The most distinctive residue of this site is the target's very first one, a methionine whose long, flexible, greasy side chain meets the binder. The target is a bacterial type-4 uracil-DNA glycosylase, an enzyme that removes uracil from DNA; the binder is a nanobody. Every structure and every effect on binding described here is computed from models, and none has been tested in the laboratory.

Target sequence: MDSLTEIARQVSNCTDCPLNKTRTNTVPGDGPETASIMIIGEAPGYNEDQQGRPFVGAAGRLLDQLLRSIDMKREEVFITNTVKCRPINNRDPLLDETAACKKYLDRQINLISPQVIVTLGRYALSAFMPNAKISNVRGIAQNVNNQIVFPIYHPAAALRQNKFRQIISEDMQKLSTLLNSKGDPGPDDNDPKSQQLSMF

Starting nanobody, the first working design: QVQLQESGGGLVQPGGSLRLSCAASGSTIINNSVGWYRQAPGKQREPVAISYRNGYLNYAEPVKGRFTISRDNAQNKVYLQMNSLKPEDTAVYYCWLLVGITRVESWGQGTQVTVSS

Predicted starting complex, target first:
Amino acid sequence: MDSLTEIARQVSNCTDCPLNKTRTNTVPGDGPETASIMIIGEAPGYNEDQQGRPFVGAAGRLLDQLLRSIDMKREEVFITNTVKCRPINNRDPLLDETAACKKYLDRQINLISPQVIVTLGRYALSAFMPNAKISNVRGIAQNVNNQIVFPIYHPAAALRQNKFRQIISEDMQKLSTLLNSKGDPGPDDNDPKSQQLSMF
Amino acid sequence: QVQLQESGGGLVQPGGSLRLSCAASGSTIINNSVGWYRQAPGKQREPVAISYRNGYLNYAEPVKGRFTISRDNAQNKVYLQMNSLKPEDTAVYYCWLLVGITRVESWGQGTQVTVSS
């Protein structure tokens, strides 16, 4: 049976793109298979590469604050990136690097089957909506092949400009509202027509 | 309160077939993950077949090609068709439901499947 543990094992040994030659550790992702939210960033940075864990630097600490602001703990969500290896000097990943790594992300999405995918920044968004501009779609739930995608700006943007922090914080409150509207009670078993939840 | 009720277990000869059914109440199976686990005597409970909320199907390696999980969303039921049964398939089979938004897991009481000549 496929599992997040097996995916992480395969990622740790992966040589399918040039990023393997310069990484220290792979960063497959962290979180439970039962997570209702999957958070997808762009690529591992320096601290993530050193520790083998996603979002452990300054942007990661801000992500933790944002999750707490909507009563969520990091341990309740699954966090990963579109590529699992650090690009040298934190450059953006190339299309062929993202394509080679996509098989792991696709398997993770299937196994977690999240209610909502939160994309962090334009590169993560482009994995789902390649023609969308993040400024037009951030903070608005998108339906992509029956998967809800919720784009937000990358927390790293807020480290440079305070205005992005407010925008991201407001988008996190919209995410919280979305999640609460989906927490409807289960149907009464005496009313078969109420078996469908209004999920989106 | 989510409740899961299994049926369809029993005694069958090697090579035979059984169809397990699980009726869910207190929650819909639509937009949730559902599946079957089993526990043989003296062993840990293990996953057999999972139908994820997005339609992805995951099977344990020993049952691939022999077992099929399916849903009836209108009747809020989950099925496990078990073909080419082997003595190694002897276990208590449990229905499982994960409500993704709340992350609450629910389990049935289990149904015994015994494969013996």

Residues are numbered sequentially along each chain. In the starting model, the target's Met1 rests against the binder's Pro47, Ile50 and Asn58, and Asn58 also hydrogen-bonds to the backbone of Asp2. Binder residues Tyr52, Arg53, Asn54 and Tyr56 cover the target's 110–115 stretch, mostly polar. In the third loop (CDR3), Leu98 sits on Thr34, Ile101 on Gln115, and Arg103 against Ser36 and Glu76.

### Candidate 1: p.Ile101Arg

Once p.Ile101Arg is in the sequence, affinity is predicted to be lower, so the working design is unchanged. Ile101, in CDR3, packs on the target's Gln115. Arginine keeps that contact and reaches Lys182 and Gly183, while the binder's Arg53 loses its hydrogen bond to Gln115. Placing one positive charge beside another, Lys182, may be part of the cost.

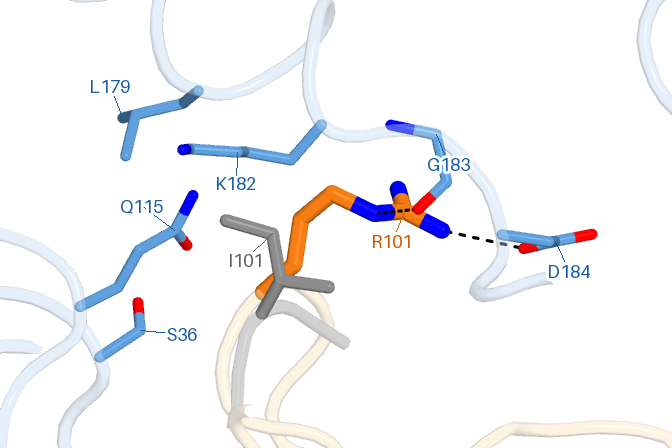
Mutation p.Ile101Arg near the target's Gln115, Lys182 and Gly183, with the old side chain gray, the new one orange and target residues blue. These views use one predicted model apiece and draw its polar contacts as dashes; some don't hold up in repeat predictions, and the text doesn't count them.

### Candidate 2: p.Tyr56Arg/Tyr59Asp/Gly100Glu/Ile101Tyr

Now, when it comes to p.Tyr56Arg/Tyr59Asp/Gly100Glu/Ile101Tyr, binding to the target is predicted to get much worse, and the mutations are dropped. Before, Tyr56 packs on Asn110 and Ile101 on Gln115, while Tyr59 and Gly100 make only slight contact. The model cannot place the new version reliably. Three of the four mutations add charge to an uncharged position, which may disturb the fit, but no single one can be blamed.

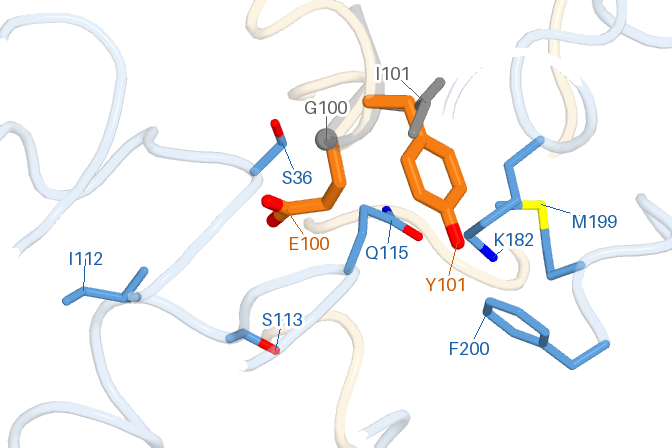
Mutations p.Ile101Tyr and p.Gly100Glu, laid onto the earlier design's pose, near the target's Ser36, Ser113 and Gln115.

### Candidate 3: p.Gly100Ala

Variant p.Gly100Ala on the binder; affinity is predicted to decrease relative to the working design, which stays in place. Gly100, in CDR3, lightly brushes the target's Ser36 and Gln115, and alanine does the same. The one listed loss is elsewhere: the binder's Asn54 no longer hydrogen-bonds to Asn110. Why one added methyl group should cause that is not clear from the contacts.

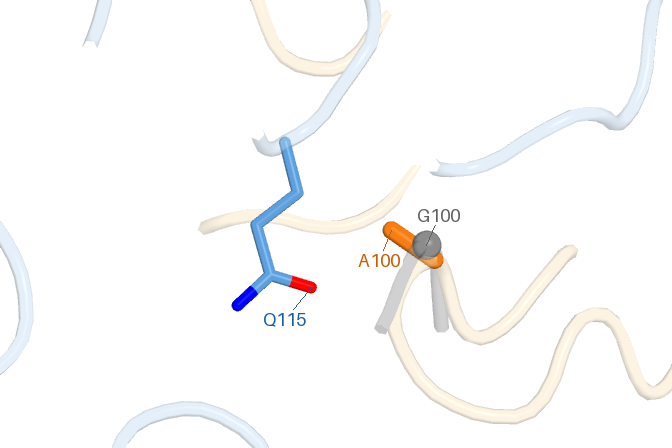
Mutation p.Gly100Ala beside the target's Gln115.

### Candidate 4: p.Tyr59Gly

Once p.Tyr59Gly is in the sequence, affinity is predicted to be lower, and Tyr59 is kept. This residue lies at the edge of CDR2, just grazing the target's Met1, and glycine grazes it too. The contacts therefore do not explain the result.

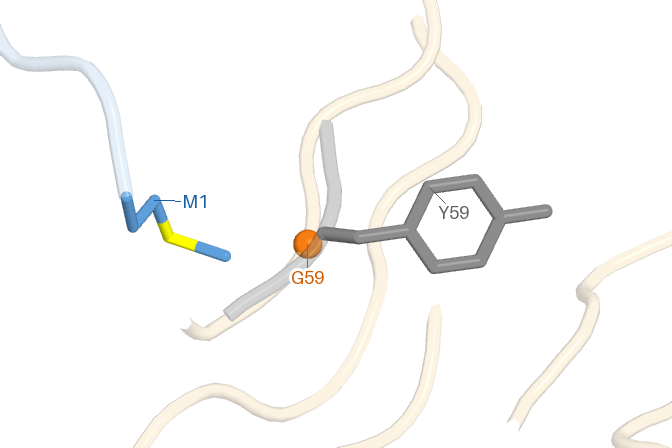
Mutation p.Tyr59Gly beside the target's Met1.

### Candidate 5: p.Asn54Leu

Now, when it comes to p.Asn54Leu, binding to the target is predicted to get worse, and the mutation is not kept. Asn54, in CDR2, hydrogen-bonds to the target's Asn110 and Ser113, and its backbone also bonds to Ser113. Leucine loses all of these, and the binder shifts until residue 54 only grazes Ile109, Asn110 and Gln147. Asn31 and Arg53 find new hydrogen bonds there. A likely reason is that leucine's greasy side chain cannot hydrogen-bond to this polar patch.

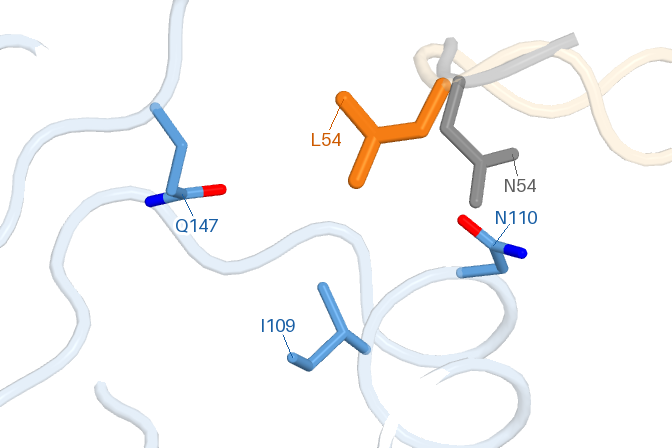
Mutation p.Asn54Leu near the target's Ile109, Asn110 and Gln147, with the old binder laid onto the new pose.

### Candidate 6: p.Leu98Tyr

Variant p.Leu98Tyr on the binder; affinity is predicted to fall far below that of the working design, which keeps its leucine. Leu98, in CDR3, packs on the target's Thr34. With tyrosine, the model finds no reliable placement for the binder. Tyrosine is bulkier than leucine and carries a polar hydroxyl, so it may not suit the space leucine fills.

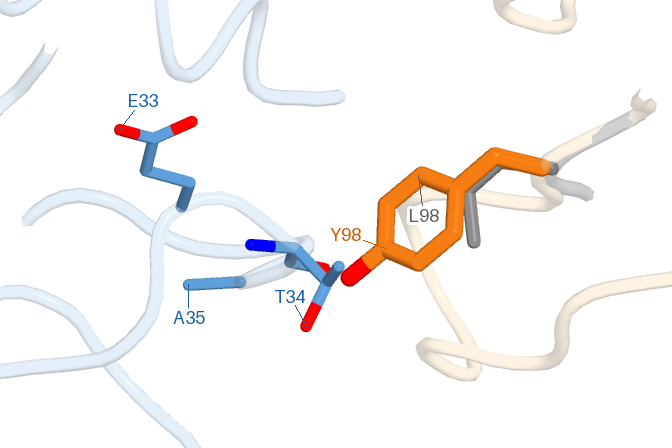
Mutation p.Leu98Tyr, laid onto the earlier design's pose, near the target's Glu33, Thr34 and Ala35.

### Candidate 7: p.Tyr52Lys/Asn54Ser/Tyr59Ile/Ile101Arg

Once p.Tyr52Lys/Asn54Ser/Tyr59Ile/Ile101Arg is in the sequence, affinity is predicted to be higher, and all four mutations are carried forward. Tyr52 packs on the target's Leu111 and Ser113; Lys52 keeps Leu111, bonds to its backbone and forms a salt bridge with Glu33. Ser54 retains one hydrogen bond to Ser113, Ile59 still only grazes Met1, and Arg101 now bonds to the backbone of Gly183. Lysine's charge complements Glu33, which may help, but the four effects cannot be separated.

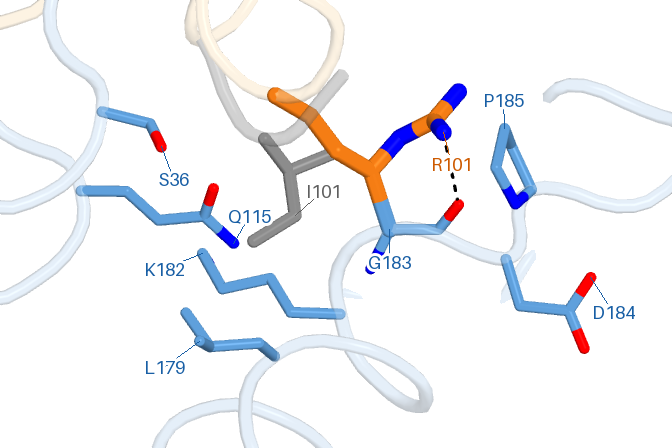
Mutation p.Ile101Arg near the target's Gln115, Gly183 and Asp184.

### Candidate 8: p.Gly100Ala

Now, when it comes to p.Gly100Ala, tried this time on the new working design, binding to the target is predicted to get better, and Ala100 is carried forward. Gly100 just brushes the target's Ser36, whereas Ala100 packs on Gln115. The added methyl group probably supplies that contact. The same mutation is predicted to weaken the starting design, so its value depends on the residues around it.

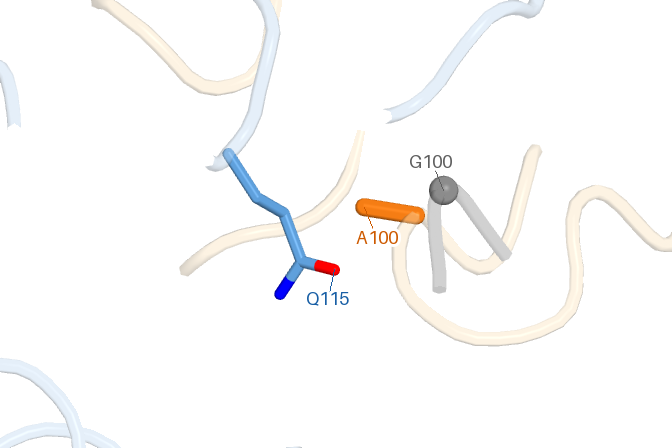
Mutation p.Gly100Ala beside the target's Gln115, in the later working design.

### Candidate 9: p.Asn58Ser

Variant p.Asn58Ser on the binder; affinity is predicted to drop far below that of the working design, and Asn58 stays. Asn58, in CDR2, packs on the target's Met1 and hydrogen-bonds to the backbone of Asp2. Serine keeps the first contact and loses the second, perhaps because its side chain is shorter.

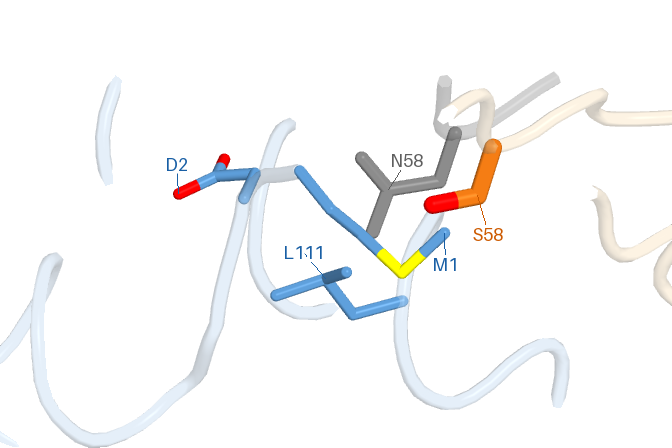
Mutation p.Asn58Ser near the target's Met1, Asp2 and Leu111.

### Candidate 10: p.Ile30Asn/Ser33Asn/Ile59Tyr/Ala100Gly

Once p.Ile30Asn/Ser33Asn/Ile59Tyr/Ala100Gly is in the sequence, affinity is predicted to be lower, and none of the four is kept. Two of them restore starting residues. Asn33, in CDR1, gains a slight touch on the target's Ile112 and Ser113, position 30 makes no contact either way, and Tyr59 grazes Met1 as Ile59 does. Gly100 gives up the packing on Gln115, which may contribute, but the whole pose also shifts.

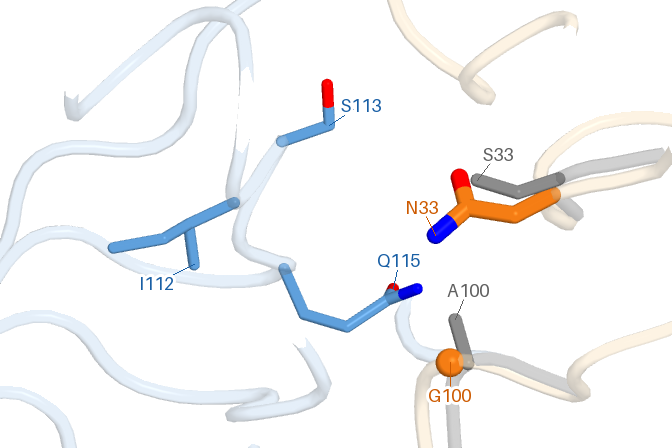
Mutations p.Ala100Gly and p.Ser33Asn near the target's Ile112, Ser113 and Gln115.

### Candidate 11: p.Ile30Ser/Ile59Tyr/Ala100Gly/Arg103Leu

Now, when it comes to p.Ile30Ser/Ile59Tyr/Ala100Gly/Arg103Leu, binding to the target is predicted to get much worse, and the working design stands. Arg103, in CDR3, packs on the target's Ala35, Ser36 and Glu76 and bonds to Glu76's backbone. Leu103 keeps only Ser36, and Gly100 again loses its packing on Gln115. Leucine's side chain cannot hydrogen-bond, a plausible part of the loss, though the mutations are not tested separately.

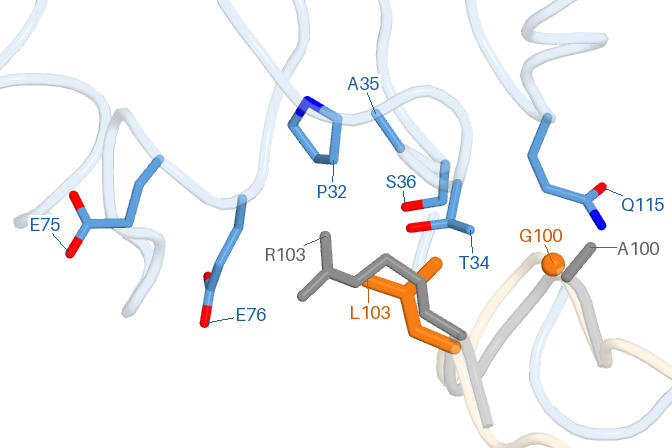
Mutations p.Arg103Leu and p.Ala100Gly near the target's Ser36, Glu76 and Gln115.

### Candidate 12: p.Asn31Phe/Leu98Val/Val99Leu/Arg101Phe

Variant p.Asn31Phe/Leu98Val/Val99Leu/Arg101Phe on the binder; affinity is predicted to fall far below that of the working design, and all four mutations are dropped. Beforehand, Leu98 packs on the target's Thr34, Arg101 grazes Gln115, and Asn31 and Val99 make no steady contact. Afterwards no placement is reliable. Valine is smaller than leucine and may fill the space at Thr34 less well, but the other three changes could matter as much.

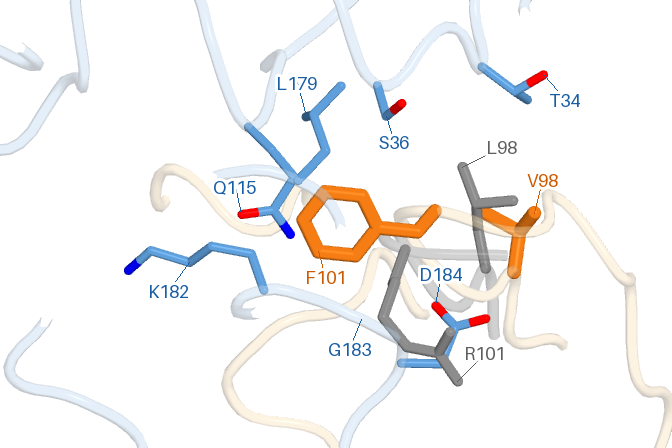
Mutations p.Arg101Phe and p.Leu98Val near the target's Thr34, Gln115 and Asp184.

### Candidate 13: p.Ser33His

Once p.Ser33His is in the sequence, affinity is predicted to be higher, and His33 is carried forward. Ser33, in CDR1, has no steady contact with the target, while His33 packs on Ser113. Around it, Lys52 gives up its salt bridge with Glu33 and moves from Leu111 to Ile112, Tyr56 gains Leu111, and Arg101 packs on Gln115. Histidine's larger ring probably lets position 33 reach the surface.

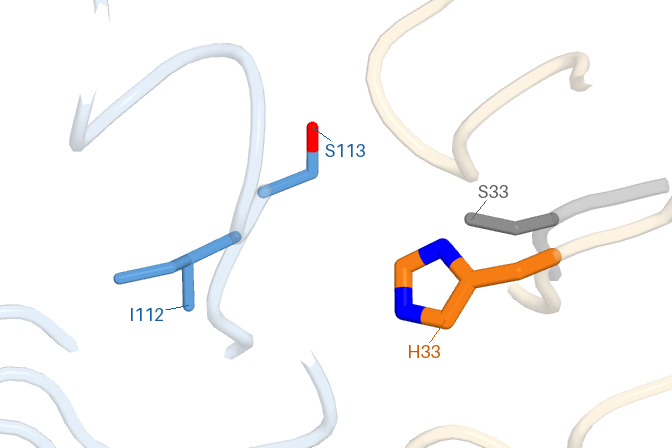
Mutation p.Ser33His near the target's Ile112 and Ser113.

### Candidate 14: p.Leu98Glu

Now, when it comes to p.Leu98Glu, binding to the target is predicted to get much worse, and Leu98 is kept. Its packing on the target's Thr34 disappears, and Glu98 touches nothing steadily. The pose shifts: Arg103 gains bonds to the backbones of Ala35 and Ile112, but His33 and Arg53 lose Ser113, and Lys52 loses Ile112. A charged side chain is probably a poor substitute for a greasy one here.

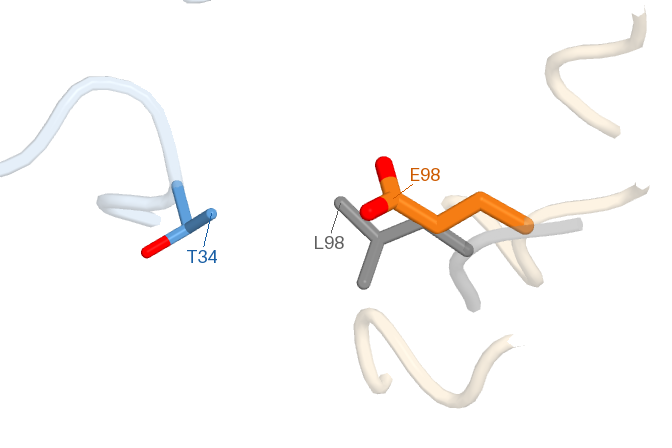
Mutation p.Leu98Glu beside the target's Thr34.

### Candidate 15: p.Gly26Ser/Thr28Lys/Asn58Arg/Arg103Ala

Variant p.Gly26Ser/Thr28Lys/Asn58Arg/Arg103Ala on the binder; affinity is predicted to fall far below that of the working design, and none of the four is kept. Asn58 holds the target's Met1 and the backbone of Asp2, and Arg103 now packs on and hydrogen-bonds to Thr34. The altered binder has no reliable placement. Alanine cannot replace arginine's side-chain hydrogen bonds, which may contribute, but the mutations come as a group.

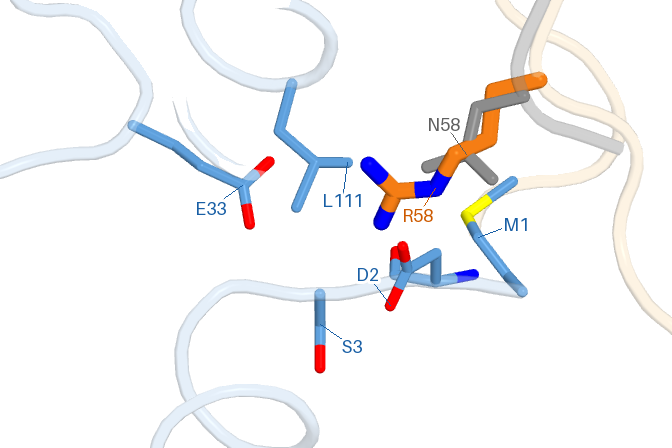
Mutation p.Asn58Arg, laid onto the earlier design's pose, near the target's Met1, Asp2 and Glu33.

### The final design

The best design is the one reached with p.Ser33His. Relative to the start it carries p.Ser33His/Tyr52Lys/Asn54Ser/Tyr59Ile/Gly100Ala/Ile101Arg, and its predicted binding is far better. In its modeled interface, Arg101 also forms a salt bridge with the target's Asp184.

Final sequence: QVQLQESGGGLVQPGGSLRLSCAASGSTIINNHVGWYRQAPGKQREPVAISKRSGYLNIAEPVKGRFTISRDNAQNKVYLQMNSLKPEDTAVYYCWLLVARTRVESWGQGTQVTVSS

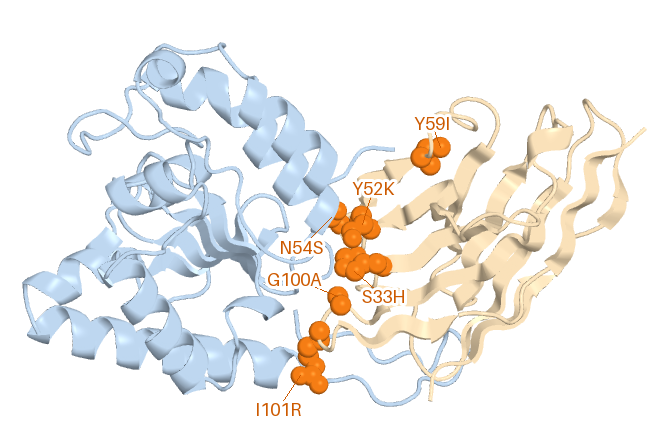
The whole final complex, with the target pale blue, the binder pale orange and the side chains that differ from the start shown as orange spheres.

### What this target wants from a binder

The predictions favor a greasy leucine at binder position 98, against the target's Thr34: tyrosine and glutamate each do much worse alone, and valine fails within a group. They favor asparagine at 58, which both packs on Met1 and bonds to Asp2's backbone; even serine costs a great deal. Position 54 seems to need a small polar side chain facing Ser113, since leucine alone weakens binding while serine is tolerated within a successful group. Arginine at 103 looks valuable for its hydrogen bonds, though both replacements come with other changes.

Histidine at 33 adds useful contact with Ser113. Lysine at 52 and arginine at 101 suit a surface that offers Glu33 and Asp184, but arginine helps only in company, and alanine at 100 likewise depends on its setting. Position 59 remains unexplained: glycine does worse than tyrosine, yet contact there is always slight. The main things to avoid are charge or extra bulk at 98, a greasy side chain at 54, and the loss of the hydrogen bond at 58.